Design review of a nanobody against nuclear transport factor 2

The target was nuclear transport factor 2 from Aspergillaceae, possibly a single domain of the full protein. The site combined helices near its N-terminus with a loop and strand near its C-terminus.

Target sequence: MDFQAISQAFVQHYFRTFDNADARSNLASLYRPESMLVWEGNQQQGAQNIMSALTKPELKAVKTMVSSTDATPATSGGVLVVVTGSLAIDNEFDKPLSFSATFLLQPIPGQPGGFFIYSQIFRLVL

Starting nanobody (VHH) sequence: QVQLVESGGGMVQPGGSLRLSCAASGFTFSDSYMAWVRRAPGKGPEWVSTIYPSPSVTYYADSVKGRFTISRDNAKNTLYLQMNSLKPEDTALYYCARAKPPFFASRIEDLAYWGQGTQVTVSS

Co-folded model of the target and the binder:
Amino acid sequence: MDFQAISQAFVQHYFRTFDNADARSNLASLYRPESMLVWEGNQQQGAQNIMSALTKPELKAVKTMVSSTDATPATSGGVLVVVTGSLAIDNEFDKPLSFSATFLLQPIPGQPGGFFIYSQIFRLVL
Amino acid sequence: QVQLVESGGGMVQPGGSLRLSCAASGFTFSDSYMAWVRRAPGKGPEWVSTIYPSPSVTYYADSVKGRFTISRDNAKNTLYLQMNSLKPEDTALYYCARAKPPFFASRIEDLAYWGQGTQVTVSS
């Protein structure tokens, strides 16, 4: 399994889509009912709750820059992905905030090459 | 204006080989997930294979695994399908397709911008 290539493609897609407020809702298809997001300590489960958290007005104008992506294989054909980077809110690029994001990707049964986000953790790094 | 143009089809005997090509333009090919899809006579579309922007990551339908090889040349904006050990059931119109973001998957509904197709006929 080429977990590094899978993780690089996933991260590129995720953050490009996230940074486009008009397209951000398209991320919903990456989540399933069992998916869990922990955003700054707040838990959300399932695609609807997760997308509500990701589309809050406070996040509408977020732009990200990925600094590093690391990955390992996980059990059951999964991929563990850790991202560090910075983000700017409301075009305040002179005041970027550092972040860490972790994703556990799991294969979708019956869909070769399909992955979904089983777990996601996001933290601002102070 | 996305364009995908397939070529390389033809008639071949069972056990033979063909190499299909797909010339792509109108989008950033090197960033795109690309797929081959086929449509046999009287049947709906069937996903055949998907390749990541990183060419080392490939997936195949069970019906072609071990016989077909998907590849790409990002410098030439070209997608390939090497088809070996061809069988009569491989007879179909073969299409090149671009996957829709955010999908990495092998479902027909995740694919967009199909070409015109190139006919592959495996006689007998």

On the target, the helical part of the site comprised A5, I6, A9, F10, H13, Y14, T17, L27, S29 and L30. Loops supplied M1, D2, I108 and Q111 through G114, and a strand supplied F115. Numbering runs sequentially along each chain and follows no antibody scheme. Every structure and binding effect described here was computed, not measured. The starting nanobody, which served as the first working design, could not be placed reliably on the target.

S106G/R107K, in the binder's CDR3, likely disfavored complex formation. It removed the serine side chain and exchanged one positive residue for another. Neither the variant nor its parent had a dependable pose, so no contact could explain the decline, and the starting sequence was kept.

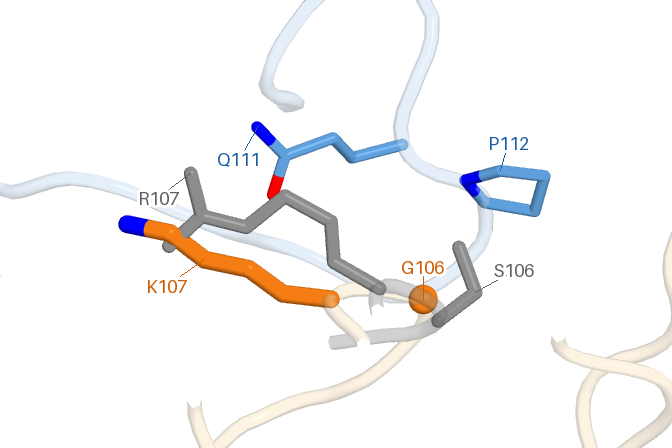
S106G/R107K is shown near target Q111 and P112, with old side chains in gray, new ones in orange and target residues in blue. Only one of the repeated predictions is pictured each time, with dashes for its possible hydrogen bonds; the text goes by what most predictions agree on, which may be fewer bonds.

Against the target, the Y59W variant was predicted to perform better than the working design. The complex now had a defined pose, in which the CDR2 tryptophan lay against target M1, I6, P112, G113 and F115. Its larger ring system plausibly bridged the nonpolar surfaces of the target's N-terminal segment and C-terminal loop. This variant became the working design.

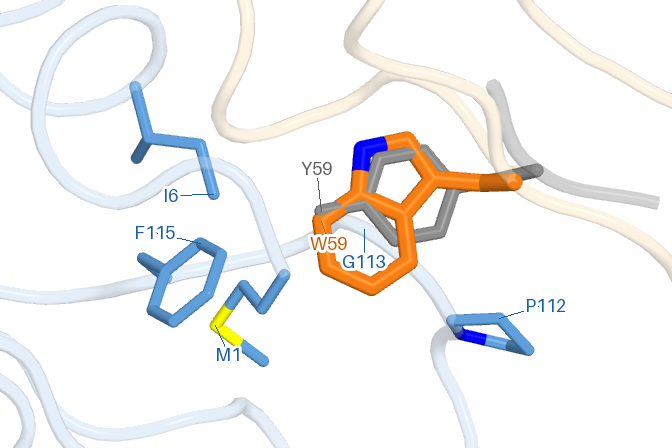
Y59W is shown with target M1, I6, P112, G113 and F115.

In the case of R107L, predicted binding suffered. Leucine rested against target Q111 as arginine had, but binder Y52 lost its contact with target I6, and binder S106 lost its hydrogen bond to the backbone of target P112. The cost of this CDR3 substitution therefore seemed indirect, and R107 stayed.

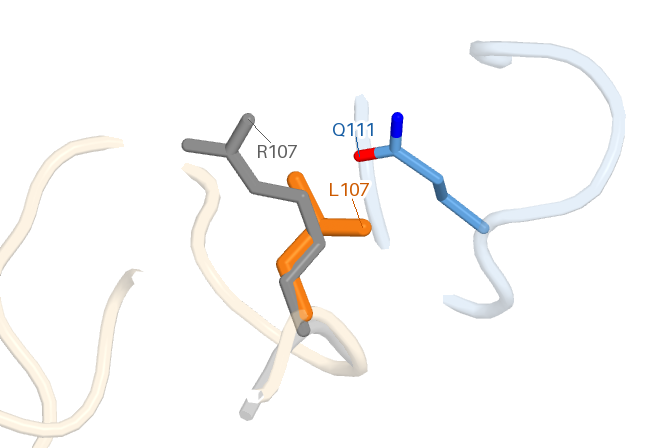
R107L is shown beside target Q111.

For W59Y/A105P, predicted affinity fell far below that of the working design. The variant gave up the tryptophan's broad contact and replaced a CDR3 alanine that had only grazed target Q111. No reliable pose remained. Losing the tryptophan was a plausible cause, given its earlier benefit, but the two substitutions were not separated. Neither was kept.

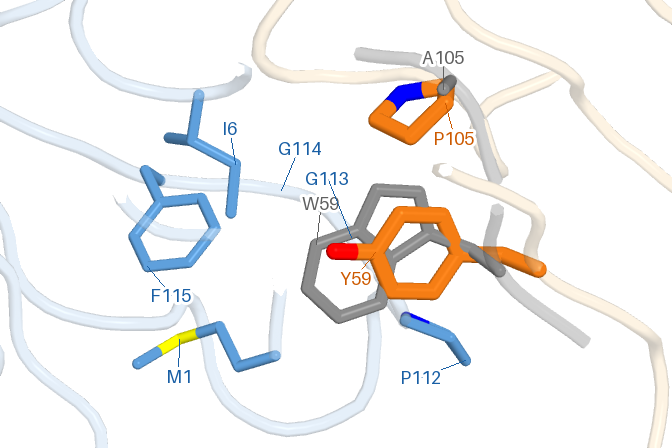
W59Y/A105P is shown with target M1, I6, P112, G113, G114 and F115.

The predicted outcome of S106G was a loss of affinity. Serine had both packed against target P112 and hydrogen-bonded to its backbone. Glycine made a hydrogen bond through its own backbone but lost the packing, while contact with target H13 passed from binder P101 to P102. A more flexible CDR3 may have added to the cost, and the serine was retained.

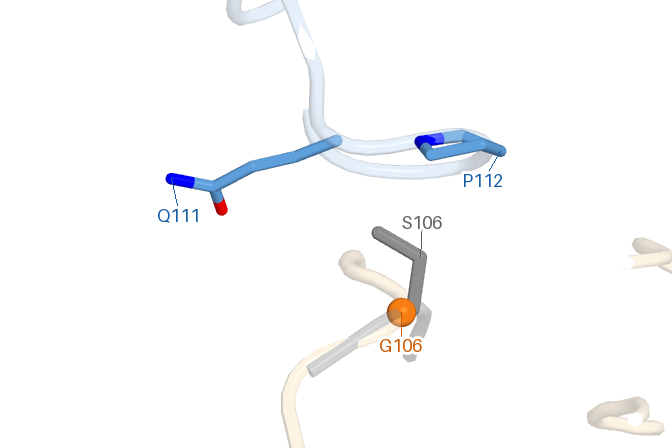
S106G is shown beside target Q111 and P112.

With S106G/R107K, now in the W59 background, modelled binding weakened sharply. Binder S106 and R107 had engaged target P112 and Q111 respectively, whereas the variant could not be placed with confidence. The decline exceeded that of S106G alone, suggesting that lysine was a poor stand-in for arginine here despite its matching charge. The pair was dropped.

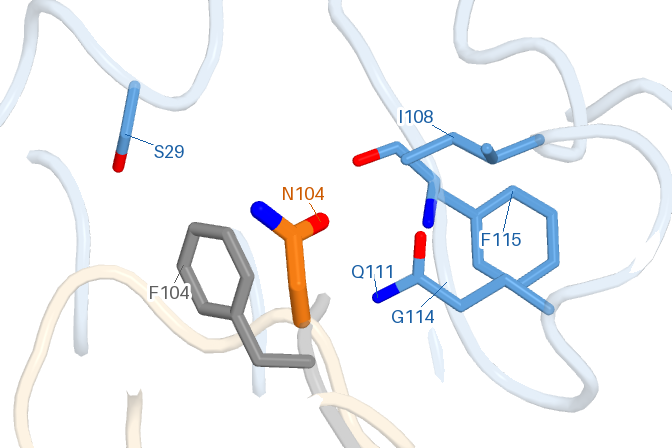
F104N is shown with target S29, I108, Q111, G114 and F115.



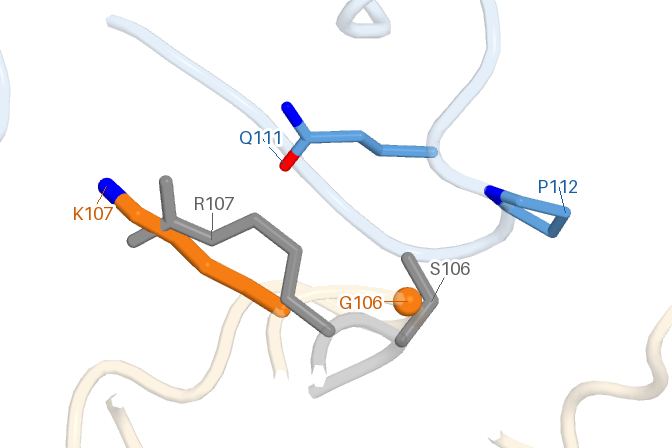
S106G/R107K is shown with target Q111 and P112.

The P101G/A105P variant was predicted to outperform the working design. In CDR3, P105 settled against target G113, while G101 kept only a trace of the former proline's contact with target H13. Between them, binder P102 took up packing on target H13, F103 gained a backbone-to-backbone hydrogen bond with target F115, and F104 reached target I108. Moving a rigid residue along the loop probably improved its shape, although neither substitution could be credited alone. Both entered the working design.

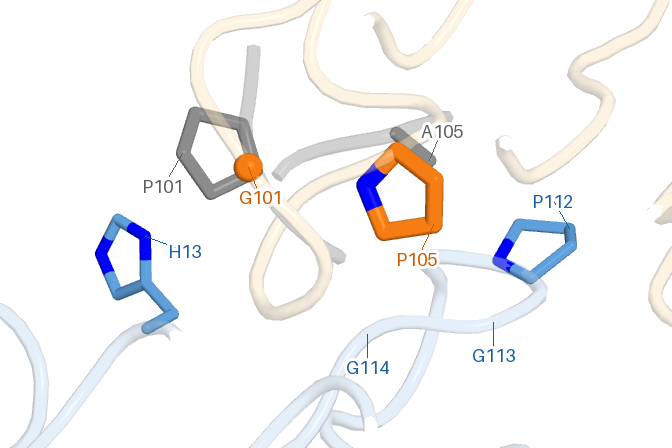
P101G/A105P is shown with target H13, P112, G113 and G114.

As for W59Y/P105A, predicted binding suffered greatly. Tyrosine lay on target P112 and G113 but missed M1, I6 and F115, and alanine made no lasting contact. Binder F103 lost its packing on target H13 and its hydrogen bond to target F115, and binder V57 moved from target I6 to D2. New contacts with target L105 and Q111 evidently did not compensate, and both reversions were discarded.

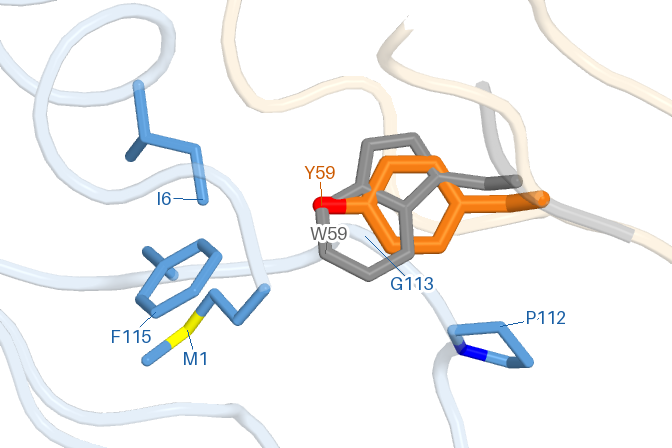
W59Y is shown with target M1, I6, P112, G113 and F115.

Y52T left predicted affinity much diminished. The CDR2 tyrosine had rested on target I6 and A9, and the variant had no trustworthy pose. A short, branched threonine probably could not reach that helical face, and Y52 was kept.

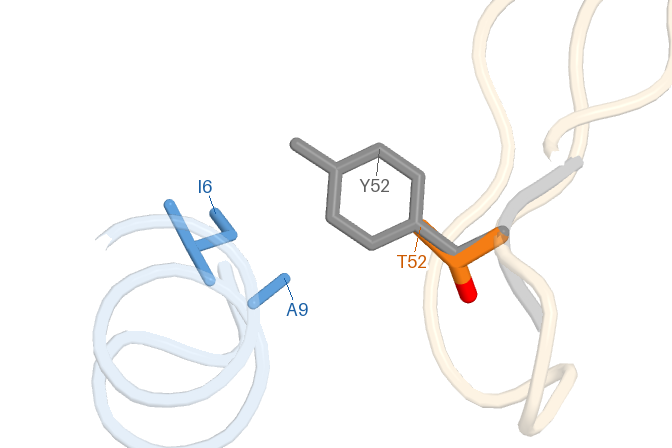
Y52T is overlaid on the earlier design's pose, with target I6 and A9.

For V57Y/K100N, the prediction was a large loss of affinity. V57 in CDR2 had fitted against target A5 and I6, whereas K100 in CDR3 had only brushed target H13. The variant could not be positioned reliably. Tyrosine may have been too bulky so close to the helix, but an effect of losing the lysine could not be excluded. Neither substitution went forward.

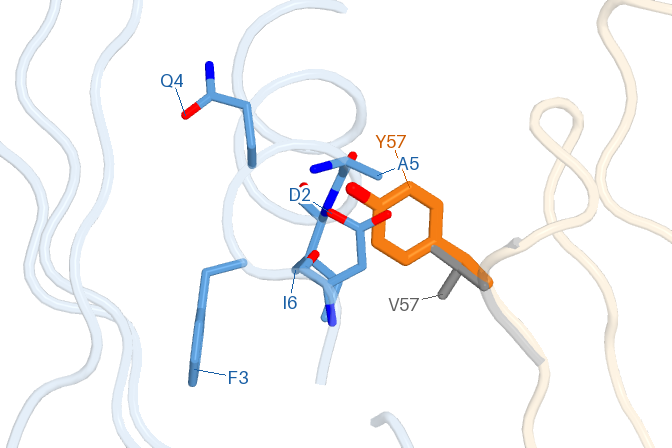
V57Y is overlaid on the earlier design's pose, with target D2, F3, Q4, A5 and I6.

With K100S/F103S, computed binding weakened greatly. Binder F103 had nestled among target F10, H13, L30 and F115, but S103 merely skimmed H13, and S100 made no stable contact. The nanobody shifted, gaining contacts with target A9, Q111 and P112 while losing others, including the hydrogen bond from binder S56 to target D2. Loss of an aromatic anchor was the likely cause, though this pair did not isolate it. The working design stood.

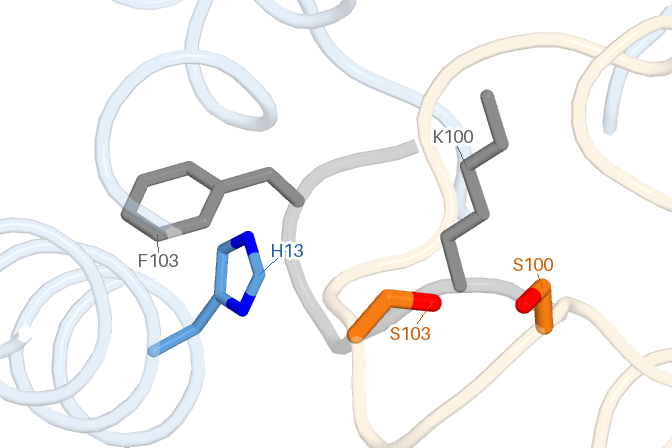
K100S/F103S is shown near target H13, with the old binder overlaid on the new pose.

F103V likely disfavored complex formation by a wide margin. Valine preserved nonpolar character, yet no dependable pose survived. This suggested that the patch around target F10, L30 and F115 needed the reach and flat surface of the ring as well as its hydrophobicity. F103 was retained.

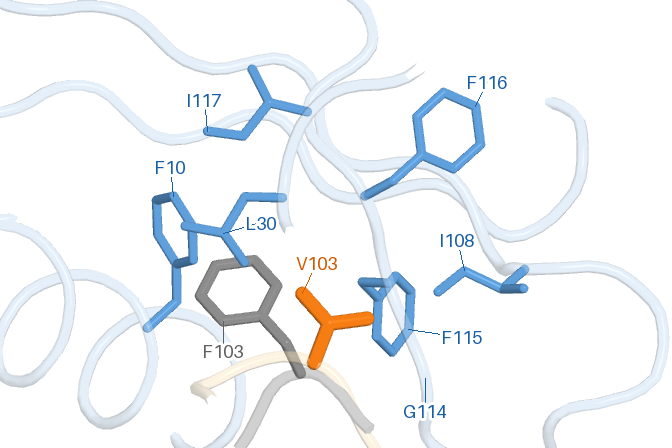
F103V is shown with target F10, L30, I108 and G114 through I117.

Against the target, the S106Y variant was predicted to perform far worse than the working design. A large ring replaced the serine that had hydrogen-bonded to target P112, and the pose became uncertain. Together with S106G, this suggested a position suited to a small polar side chain, with glycine offering too little and tyrosine too much. S106 stayed.

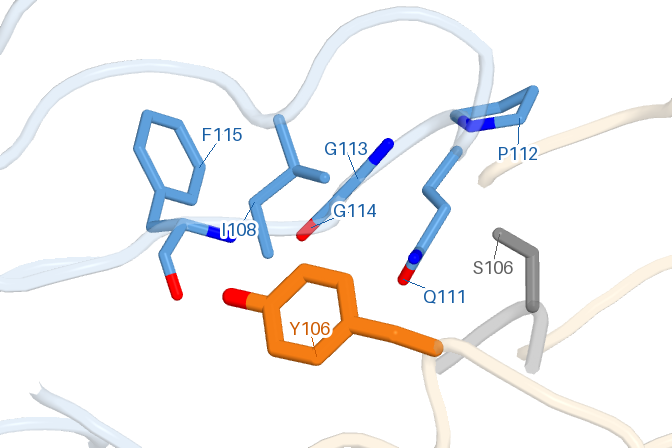
S106Y is overlaid on the earlier design's pose, with target I108 and Q111 through F115.

In the case of T58I, predicted binding improved. Neither residue at this CDR2 position touched the target consistently, and binder Y52 lost its contact with target I6, so the contacts did not explain the gain. An indirect effect on the neighboring binder residues V57 and W59 was possible. The substitution joined the working design.

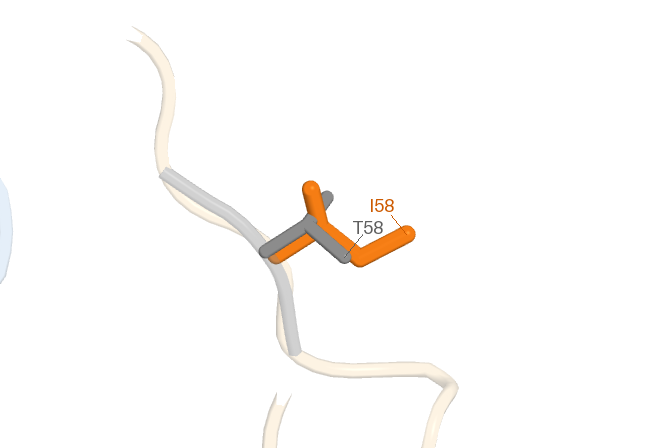
T58I is shown with no target residue close enough to be drawn.

S56D/P105D left predicted affinity far below that of the working design. S56 in CDR2 had hydrogen-bonded to target D2, and P105 had lain against target G113. The variant had no reliable placement. One aspartate may have repelled target D2, and the other may have loosened CDR3 while bringing charge to an uncharged contact. Their separate effects were unknown, and both were dropped.

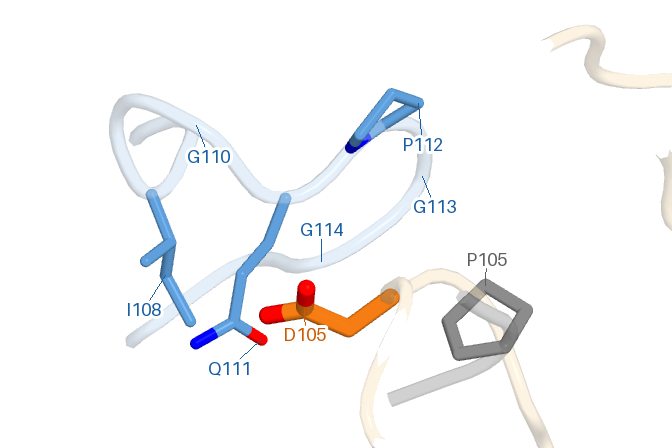
P105D is overlaid on the earlier design's pose, with target I108 and G110 through G114.

The predicted outcome of Y52L was a large loss of affinity. Although the tyrosine by then packed only on target A9, replacing it left the pose unresolved. Since threonine had also fared badly, the aromatic side chain probably supplied a shape or reach that neither smaller residue could. Y52 was kept.

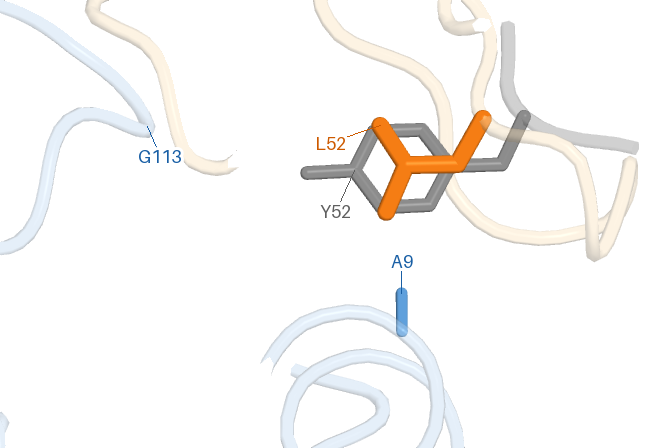
Y52L is shown with target A9 and G113.

The best design overall carried T58I/Y59W/P101G/A105P. It had a confidently modelled interface and was predicted to bind far better than the starting nanobody.

Final sequence: QVQLVESGGGMVQPGGSLRLSCAASGFTFSDSYMAWVRRAPGKGPEWVSTIYPSPSVIWYADSVKGRFTISRDNAKNTLYLQMNSLKPEDTALYYCARAKGPFFPSRIEDLAYWGQGTQVTVSS

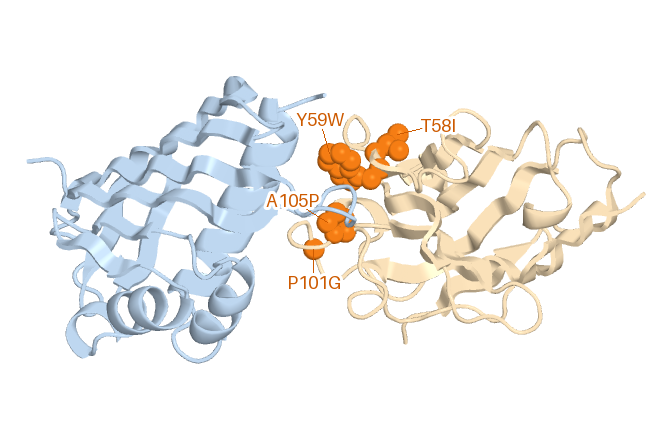
The final complex is shown with the target in pale blue, the binder in pale orange and the side chains that differ from the start as orange spheres.

The predictions favored a largely nonpolar interface built on aromatic binder residues. W59 spanned target M1, I6, P112, G113 and F115, while F103 sat among target F10, H13, Y14, L27 and L30. F104 covered target S29, L30 and I108, and Y52 rested on target A9. Around them, binder V57 met target A5 and I6, P102 met target A9 and H13, and framework W47 met target P112. Small polar residues supplied hydrogen bonds, from binder S56 to target D2 and from binder S106 to the backbone of target P112. The predictions also favored isoleucine at binder position 58, arginine at 107, and glycine at 101 paired with proline at 105.

They argued against smaller or nonaromatic replacements at binder positions 52, 59, 103 and 104, and against either removing or greatly enlarging the side chain at 106. Bulk at 57 and negative charge at 56 or 105 also looked unfavorable, though that evidence came only from paired substitutions.